The binder covered a largely helical surface of an HTH domain-containing protein from Paenibacillus. Hydrophobic side chains there lay beside charged and polar ones, and residues near both ends of the target chain completed the site.

Target sequence: MDSIKKIVIPNNDEDEFGRMFEIVTNKYHISTQSLGLITGIDEELINKQEYGHDLTTLKQLLVMLSTGMEQVGEDERVRGILEVLNQVFNITCQTIALYSKVDENDVEQMLNGNYDQISFENRYRIATTSIFLHYLFNKTSLR

Starting minibinder, 64 residues: SKEIEEAKKKVYYLYFKLGLIFPLIVNAGGGKPDPKVVRVFNATKKRFDEAVARLEELLREAAQ

A model of the two together, with the target as the first chain:
């Protein structure tokens, strides 16, 4: 049985960290003060961009706020959330469909990547429901 | 190429999914994460590593 390993940050050099940091702060206007509040890391350490164990959470957040937001499409992000709800929390497509007020087949099509088979309205319903359920379950589980 | 684009999308998708699961491992109450969460994470990590290796192979072949 493999032990749990930390996610290795794919782009670990200083230039790539700086690029992600610039995207998040300059393009998307999330201040270093805000990043400090979100991560619990002292703003001074964030500004120095020092690598180490204490900055792993920040590096992960920056990757998601840059590459994740720019390279993973909206429907793909919802599909990823649905996979986690199903695989980690054992929430069925039926449950998600009931809360979303859509047919269960629409949720199944979303999981299968067949986004064009689902109306925009129903994709919106699935997305907002799935994001909220994910928030609630993570919040409850991490307590 | 289309094959390279698809390989890149798979890498980024799996990285995103790992990001959704990772907090449940590192922030688990009581200091030990749920074994099911660990199994899902490890399976996803394996798929991610394979997707990266596939993309690297395609990029190497395209450079020849």
């Amino acid at each position: 049985m493999d032990s749990i390993k930390k996610i290795v940050i794919p782009n670990n050099d200083e230039d790539e960290f700086g690029r992600m940091f610039e995207i998040v702060t300059n393009k998307y206007h999330i201040s270093t003060q805000s990043l400090g509040l979100i991560t619990g890391i002292d703003e001074e350490l964030i500004n120095k961009q020092e690598y180490g164990h204490d900055l792993t959470t920040l590096k992960q957040l920056l990757v998601m706020l840059s590459t994740g937001m720019e390279q993973v499409g909206e429907d793909e992000r919802v599909r990823g959330i649905l996979e986690v709800l199903n695989q980690v929390f054992n929430i069925t497509c039926q449950t998600i469909a009931l809360y979303s007020k859509v047919d269960e087949n629409d949720v199944e099509q979303m999981l299968n990547g067949n986004y064009d088979q689902i109306s925009f309205e129903n994709r919106y319903r699935i997305a907002t429901t799935s994001i909220f359920l994910h928030y609630l379950f993570n919040k409850t589980s991490l307590r | 190429s289309k094959e390279i684009e698809e390989a890149k999308k798979k890498v980024y998708y799996l990285y995103f999914k790992l990001g959704l699961i990772f907090p449940l491992i590192v922030n688990a109450g009581g200091g030990k994460p749920d074994p099911k969460v660990v199994r899902v994470f490890n399976a996803t990590k394996k798929r991610f590593d394979e997707a990266v290796a596939r993309l690297e192979e395609l990029l190497r072949e395209a450079a020849q």

All structures and outcomes here were predicted by computer; none was measured in an experiment.

The binder's first helix made most of the starting contacts, through residues including Y12, Y13, Y15, F16 and L20, and its second helix supplied the rest. Each step made one or more swaps in the incumbent, the best design up to that point, and was judged against it.

## Step 1: V37I/F41E

V37I/F41E ranked about level with the starting design and was not kept. On the second helix, I37 settled against target V88, which valine had only grazed, while E41 gave up the phenylalanine's contact with target I7. The effects may have cancelled, or both may have been small.

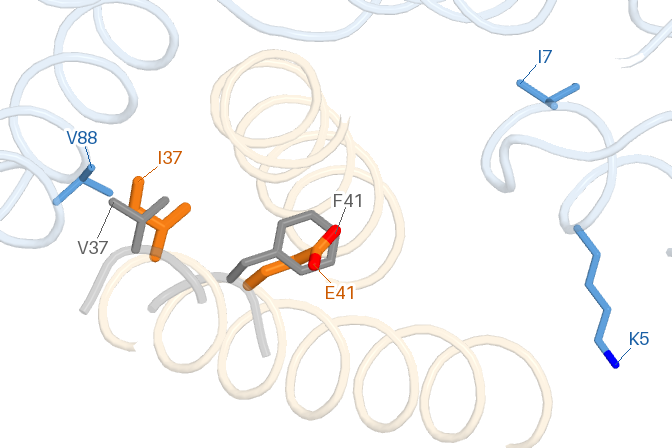
V37I/F41E, with old side chains in gray, new ones in orange, and target K5, I7 and V88 in blue. Here and below, any dashes link polar atoms that lie close in one sampled model; the text follows the consensus of the predictions, so the two can differ.

## Step 2: L18F

L18F left the modelled interaction essentially unchanged, so the starting design stayed. The first-helix leucine had no consistent partner, and phenylalanine only brushed target Q60. A salt bridge appeared elsewhere, between binder R47 and target E83, without evident benefit.

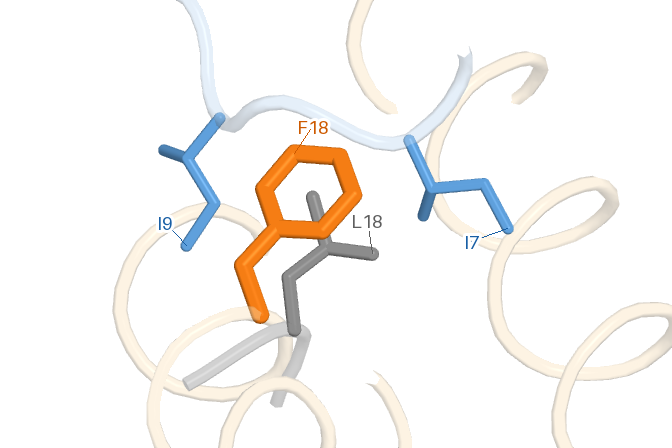
L18F, shown with target I7 and I9.

## Step 3: F22E

F22E ranked better and became the incumbent. The first-helix phenylalanine had rested on target I7, whereas glutamate lay against target I4, and the binder shifted on the surface. Binder K8 gained contact with target Q71, and binder Y12 with target I9 and G68, while binder Y15 left target V63 and binder L20 left target G80. Since the glutamate formed no salt bridge, the gain may have come from better seating once the bulky ring was gone.

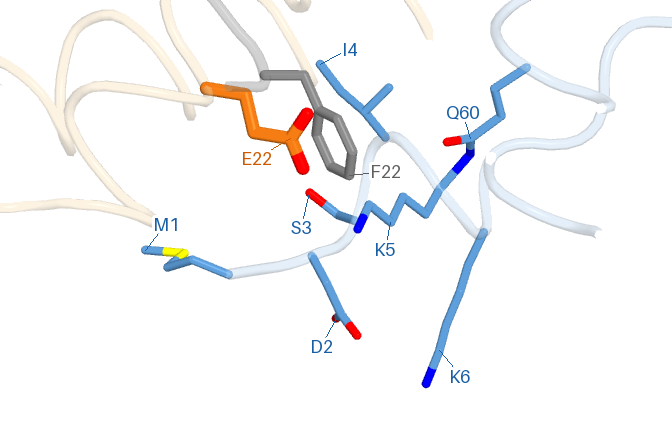
F22E, with target residues M1 through K6 and Q60.

## Step 4: K8R

K8R made no appreciable difference to the ranking and was set aside. Arginine met target Q71 from the first helix as lysine had, consistent with one long, positive side chain standing in for another.

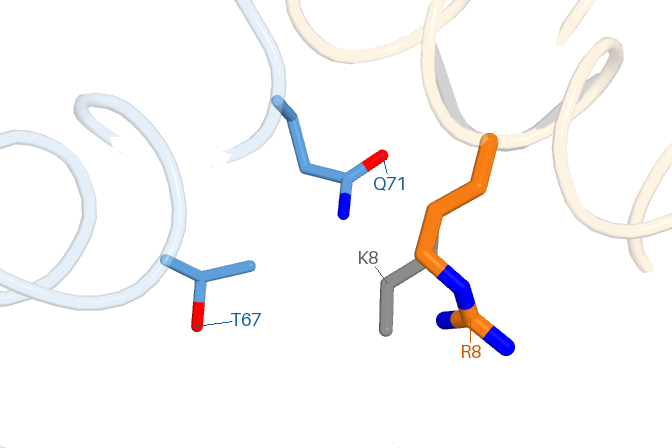
K8R, with target T67 and Q71.

## Step 5: F16N/V26N

F16N/V26N gave a poorer predicted binder and was dropped. From the middle of the first helix, F16 had nestled against target M64, V72 and R77; the smaller, polar asparagine only skimmed M64 and R77. Binder position 26 had no lasting contact with either side chain. Loss of the ring's hydrophobic packing is therefore the likelier cause, although neither swap was tried alone.

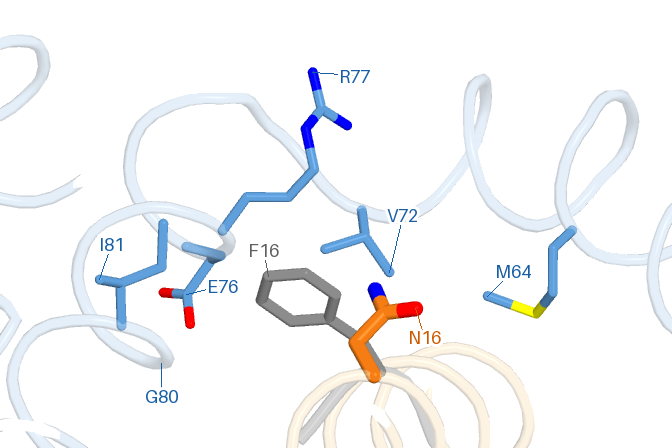
F16N, with target M64, V72, E76, R77, G80 and I81.

## Step 6: L24A

With L24A the ranking held steady, and the incumbent remained. Leucine, late in the first helix, had leaned on target F89 and L142, while alanine scarcely reached target N138. New contacts elsewhere, including a backbone hydrogen bond between binder L20 and target H134, may have offset the loss.

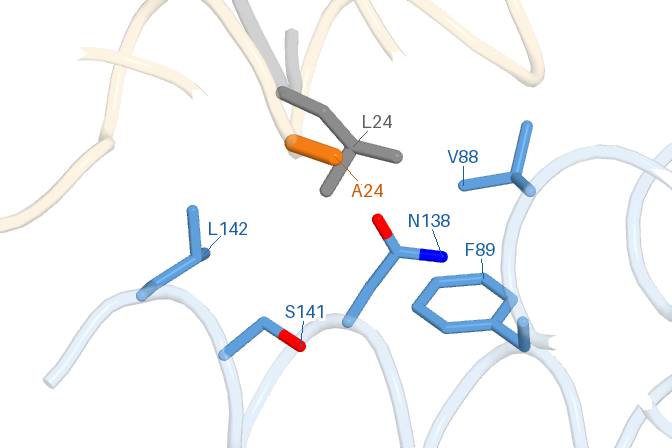
L24A, with target V88, F89, N138, S141 and L142.

## Step 7: G29P/V37T

G29P/V37T strengthened the modelled interaction, and both swaps joined F22E in the incumbent. In the binder's loop, proline lightly touched target S141 and R143, where glycine had no regular contact. On the second helix, threonine sat more firmly against target V88 than valine had. Proline restricts backbone motion and may have steadied the loop, but its share cannot be separated from that of T37.

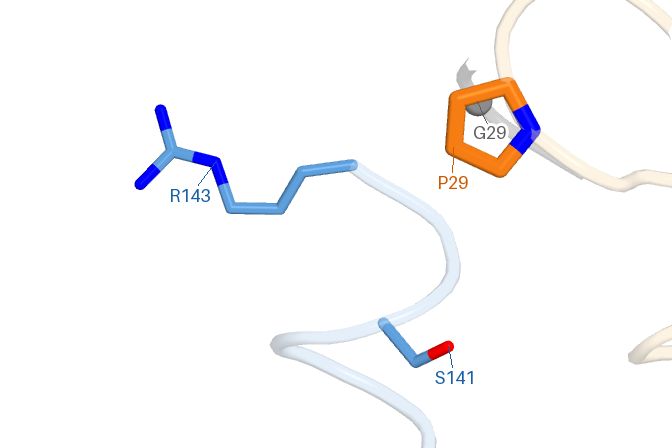
G29P, with target S141 and R143.

## Step 8: E22W/T37I

E22W/T37I ranked worse and was discarded. Tryptophan spread across target M1, D2, S3 and I4, where glutamate had engaged only I4, and isoleucine preserved the contact with target V88. Elsewhere, packing was lost between binder K17 and target E83, and between binder I21 and target V84. An aromatic ring at position 22 may disturb the seating of the helix, as step 3 suggested, though T37I could also have contributed.

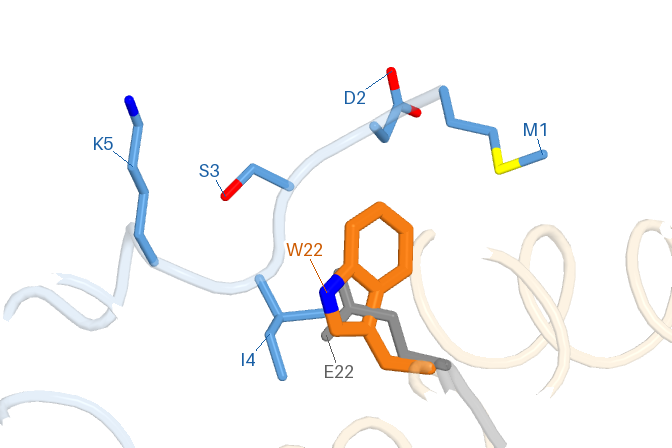
E22W, with target residues M1 through K5.

## Step 9: Y13E

After Y13E the modelled interaction got weaker, so tyrosine stayed. From the first helix it had lain against target E76, R79 and G80, hydrogen bonding to E83 and to the backbone of G80. Glutamate touched target V72 and E76 but made neither bond, and it brought a negative charge close to E76. Both the lost contacts and repulsion probably mattered.

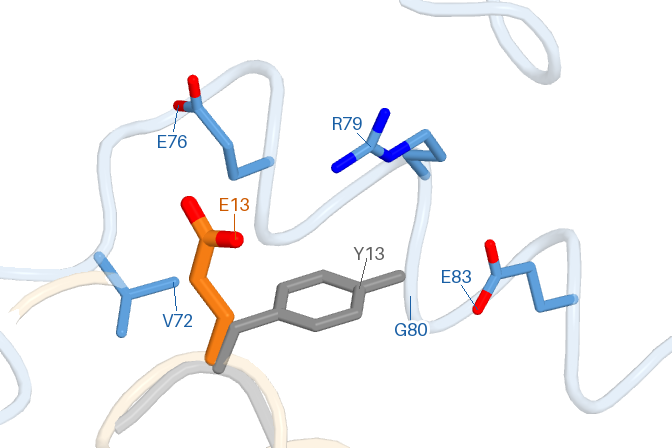
Y13E, with target V72, E76, R79, G80 and E83.

## Step 10: Y13D

The Y13D variant was also a poorer predicted binder and was not adopted. The shorter aspartate retained none of the tyrosine's packing or hydrogen bonds, yet still placed its charge near target E76. The two acids together suggest that this patch suits an uncharged, hydrogen-bonding ring better than a carboxylate.

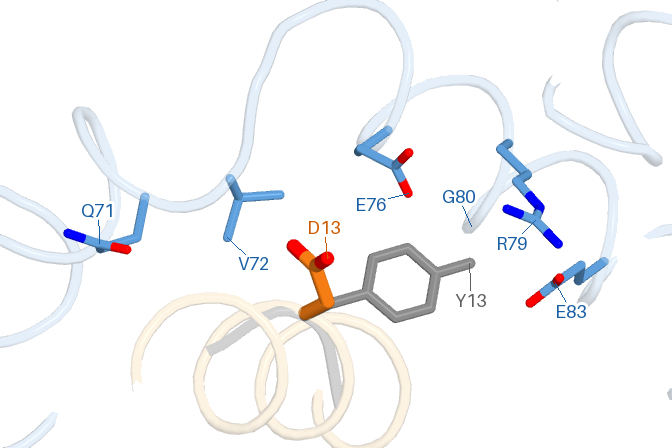
Y13D, with target Q71, V72, E76, R79, G80 and E83.

## Step 11: K8A

K8A ranked on a par with the incumbent, which stayed in place. Lysine had rested against target Q71, whereas alanine made only glancing contact with it and with target I7. Taken with K8R, this implies that little depended on the side chain at binder position 8.

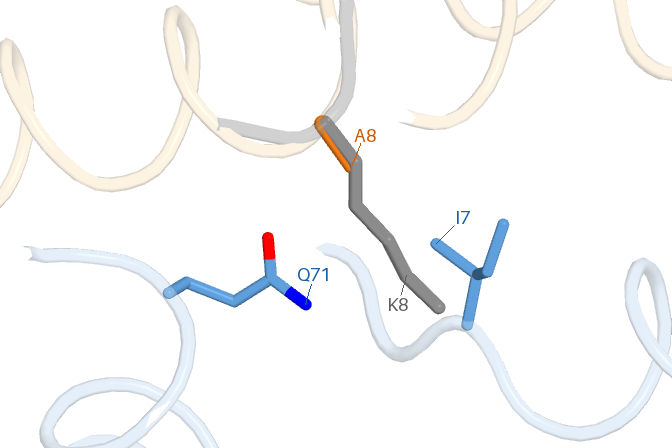
K8A, with target I7 and Q71.

## Step 12: I21R/L59Y

I21R/L59Y ranked far worse and was rejected. On the first helix, I21 had covered target V84 and V88; arginine kept V84 and hydrogen bonded to target Q87, but lost V88. Near the end of the second helix, tyrosine lay on target P10, N11 and N12, a loop that leucine had hardly reached.

Meanwhile, binder Y13 lost its packing with target R79 and G80 and its hydrogen bond to E83. A long, charged side chain on a hydrophobic patch may have dislodged the first helix, but the paired swaps leave the cause uncertain.

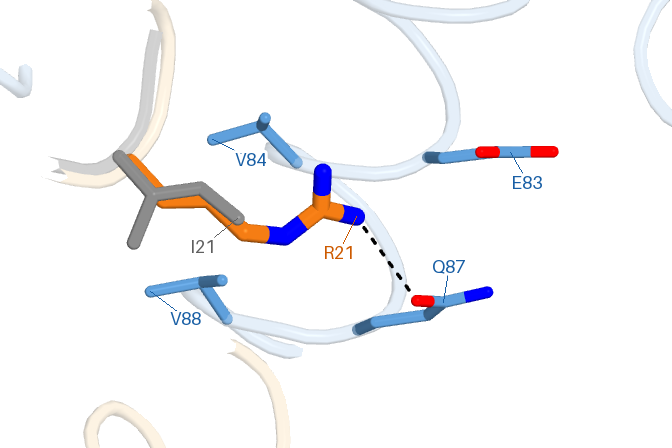
I21R, with target E83, V84, Q87 and V88.

## Step 13: L59V

L59V produced a comparable predicted binder and was not carried forward. Valine lost the leucine's faint contacts with target P10 and N12, and binder L55 and E56 also came away from P10. This end of the second helix seemed to contribute little.

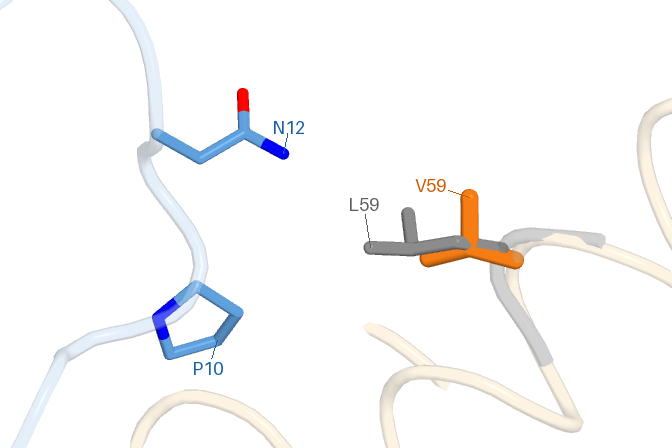
L59V, with target P10 and N12.

## Step 14: L18Y

L18Y weakened the modelled interaction, and leucine was retained. Tyrosine pressed against target I4 and I7, which leucine only brushed in this incumbent, while binder L55 lost target P10. The contacts do not clearly explain the decline. Phenylalanine had been tolerated here, so the hydroxyl might be responsible, but that comparison involved an earlier incumbent.

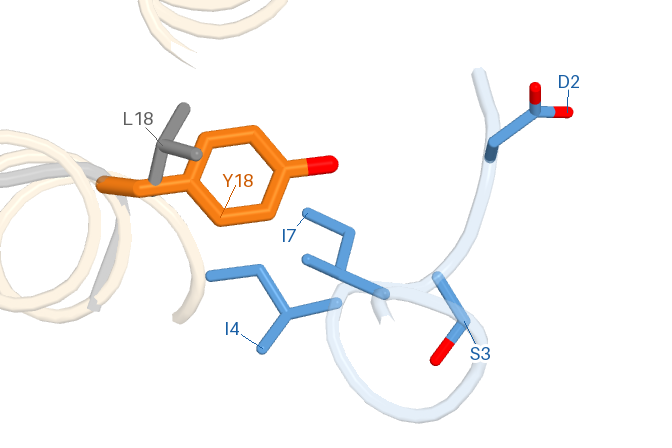
L18Y, with target D2, S3, I4 and I7.

## Step 15: P23Y/K36H

P23Y/K36H ranked much the same, and neither swap was kept. Tyrosine, late in the first helix, made fuller contact with target L142 than proline had. On the second helix, histidine traded the lysine's hydrogen bond to target N90 for one to the backbone of Q87, and also leaned on V88. The added contacts brought no net gain.

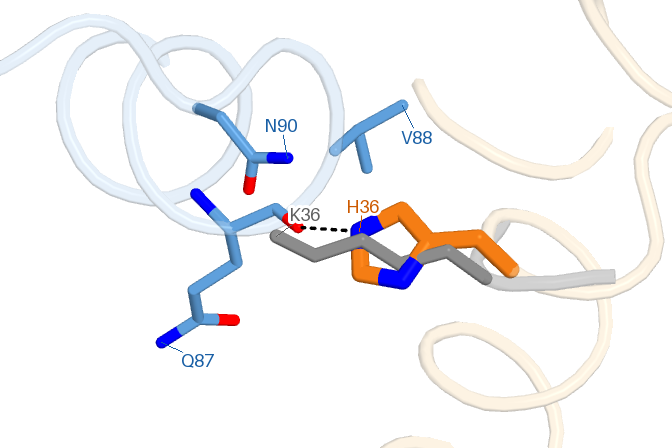
K36H, with target Q87, V88 and N90.

## Step 16: G19A/L24Y

G19A/L24Y made a far poorer predicted binder, leaving the incumbent unchanged. Alanine in the first helix grazed target I4 just as glycine had. Tyrosine kept the leucine's partners, target F89 and L142, added packing with N138 and S141, and hydrogen bonded to H134 and N138.

However, binder F16, I21 and V40 lost their hydrophobic contacts with target V72, V84 and V88, respectively. Extra bulk at either swapped position may have eased the binder away from these partners, at a cost the new bonds did not repay.

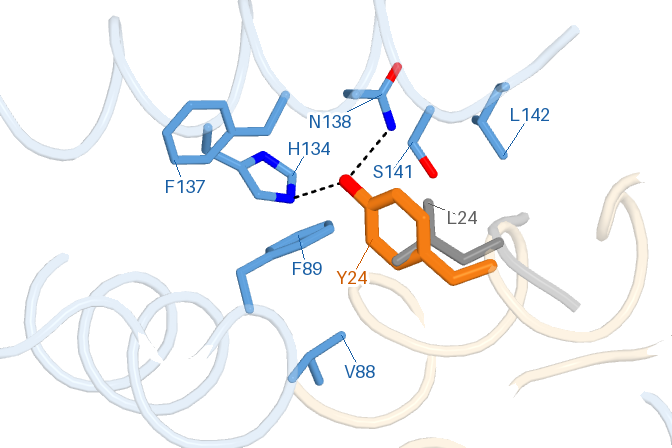
L24Y, with target residues including F89, H134, N138, S141 and L142.

## Step 17: E22K/L24R

With E22K/L24R the modelled interaction was about as strong as before, and the incumbent stood. Lysine exchanged the glutamate's contact with target I4 for a hydrogen bond to target Q60. Arginine kept target F89, lost L142, and hydrogen bonded to N138 and S141. Unless the swaps offset each other, binder position 22 did not need a negative charge.

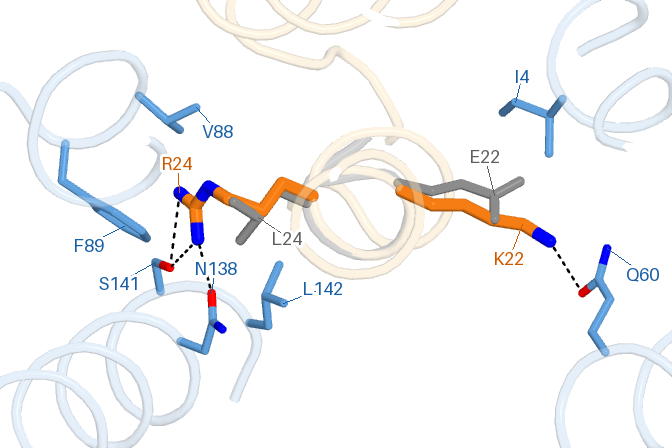
E22K/L24R, with target I4, Q60, V88, F89, N138, S141 and L142.

## The final design and the target's preferences

The best design overall was the incumbent from step 7. It carried F22E/G29P/V37T and ranked far better than the start.

Final sequence: SKEIEEAKKKVYYLYFKLGLIEPLIVNAPGGKPDPKTVRVFNATKKRFDEAVARLEELLREAAQ

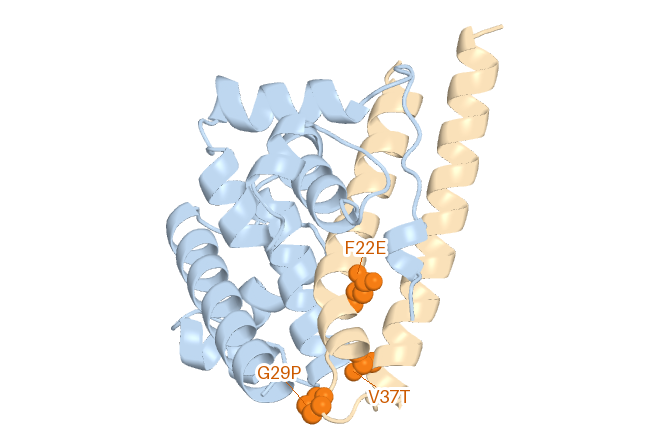
The final complex, with the target in pale blue, the binder in pale orange, and the side chains changed by F22E/G29P/V37T as orange spheres.

The predictions favored an interface carried by the binder's first helix. The clearest case was tyrosine at position 13, packed against target E76, R79 and G80 and hydrogen bonded to E83. Paired swaps also pointed to an aromatic ring at 16, against target M64, V72 and R77, and a hydrophobic side chain at 21, over target V84 and V88. Binder Y12, Y15 and L20 added packing, and K17 formed a salt bridge with target E83, though none of these was varied.

Position 22 fared better with a flexible, charged side chain than with an aromatic one, and proline at 29 and threonine at 37 were favored as a pair. Position 8 was permissive, and 24 tolerated alanine or, alongside E22K, arginine. The predictions argued against acids at 13, tyrosine at 18, and especially the I21R/L59Y and G19A/L24Y combinations. Overall, they favored preserving the first helix's central packing over collecting extra contacts around it.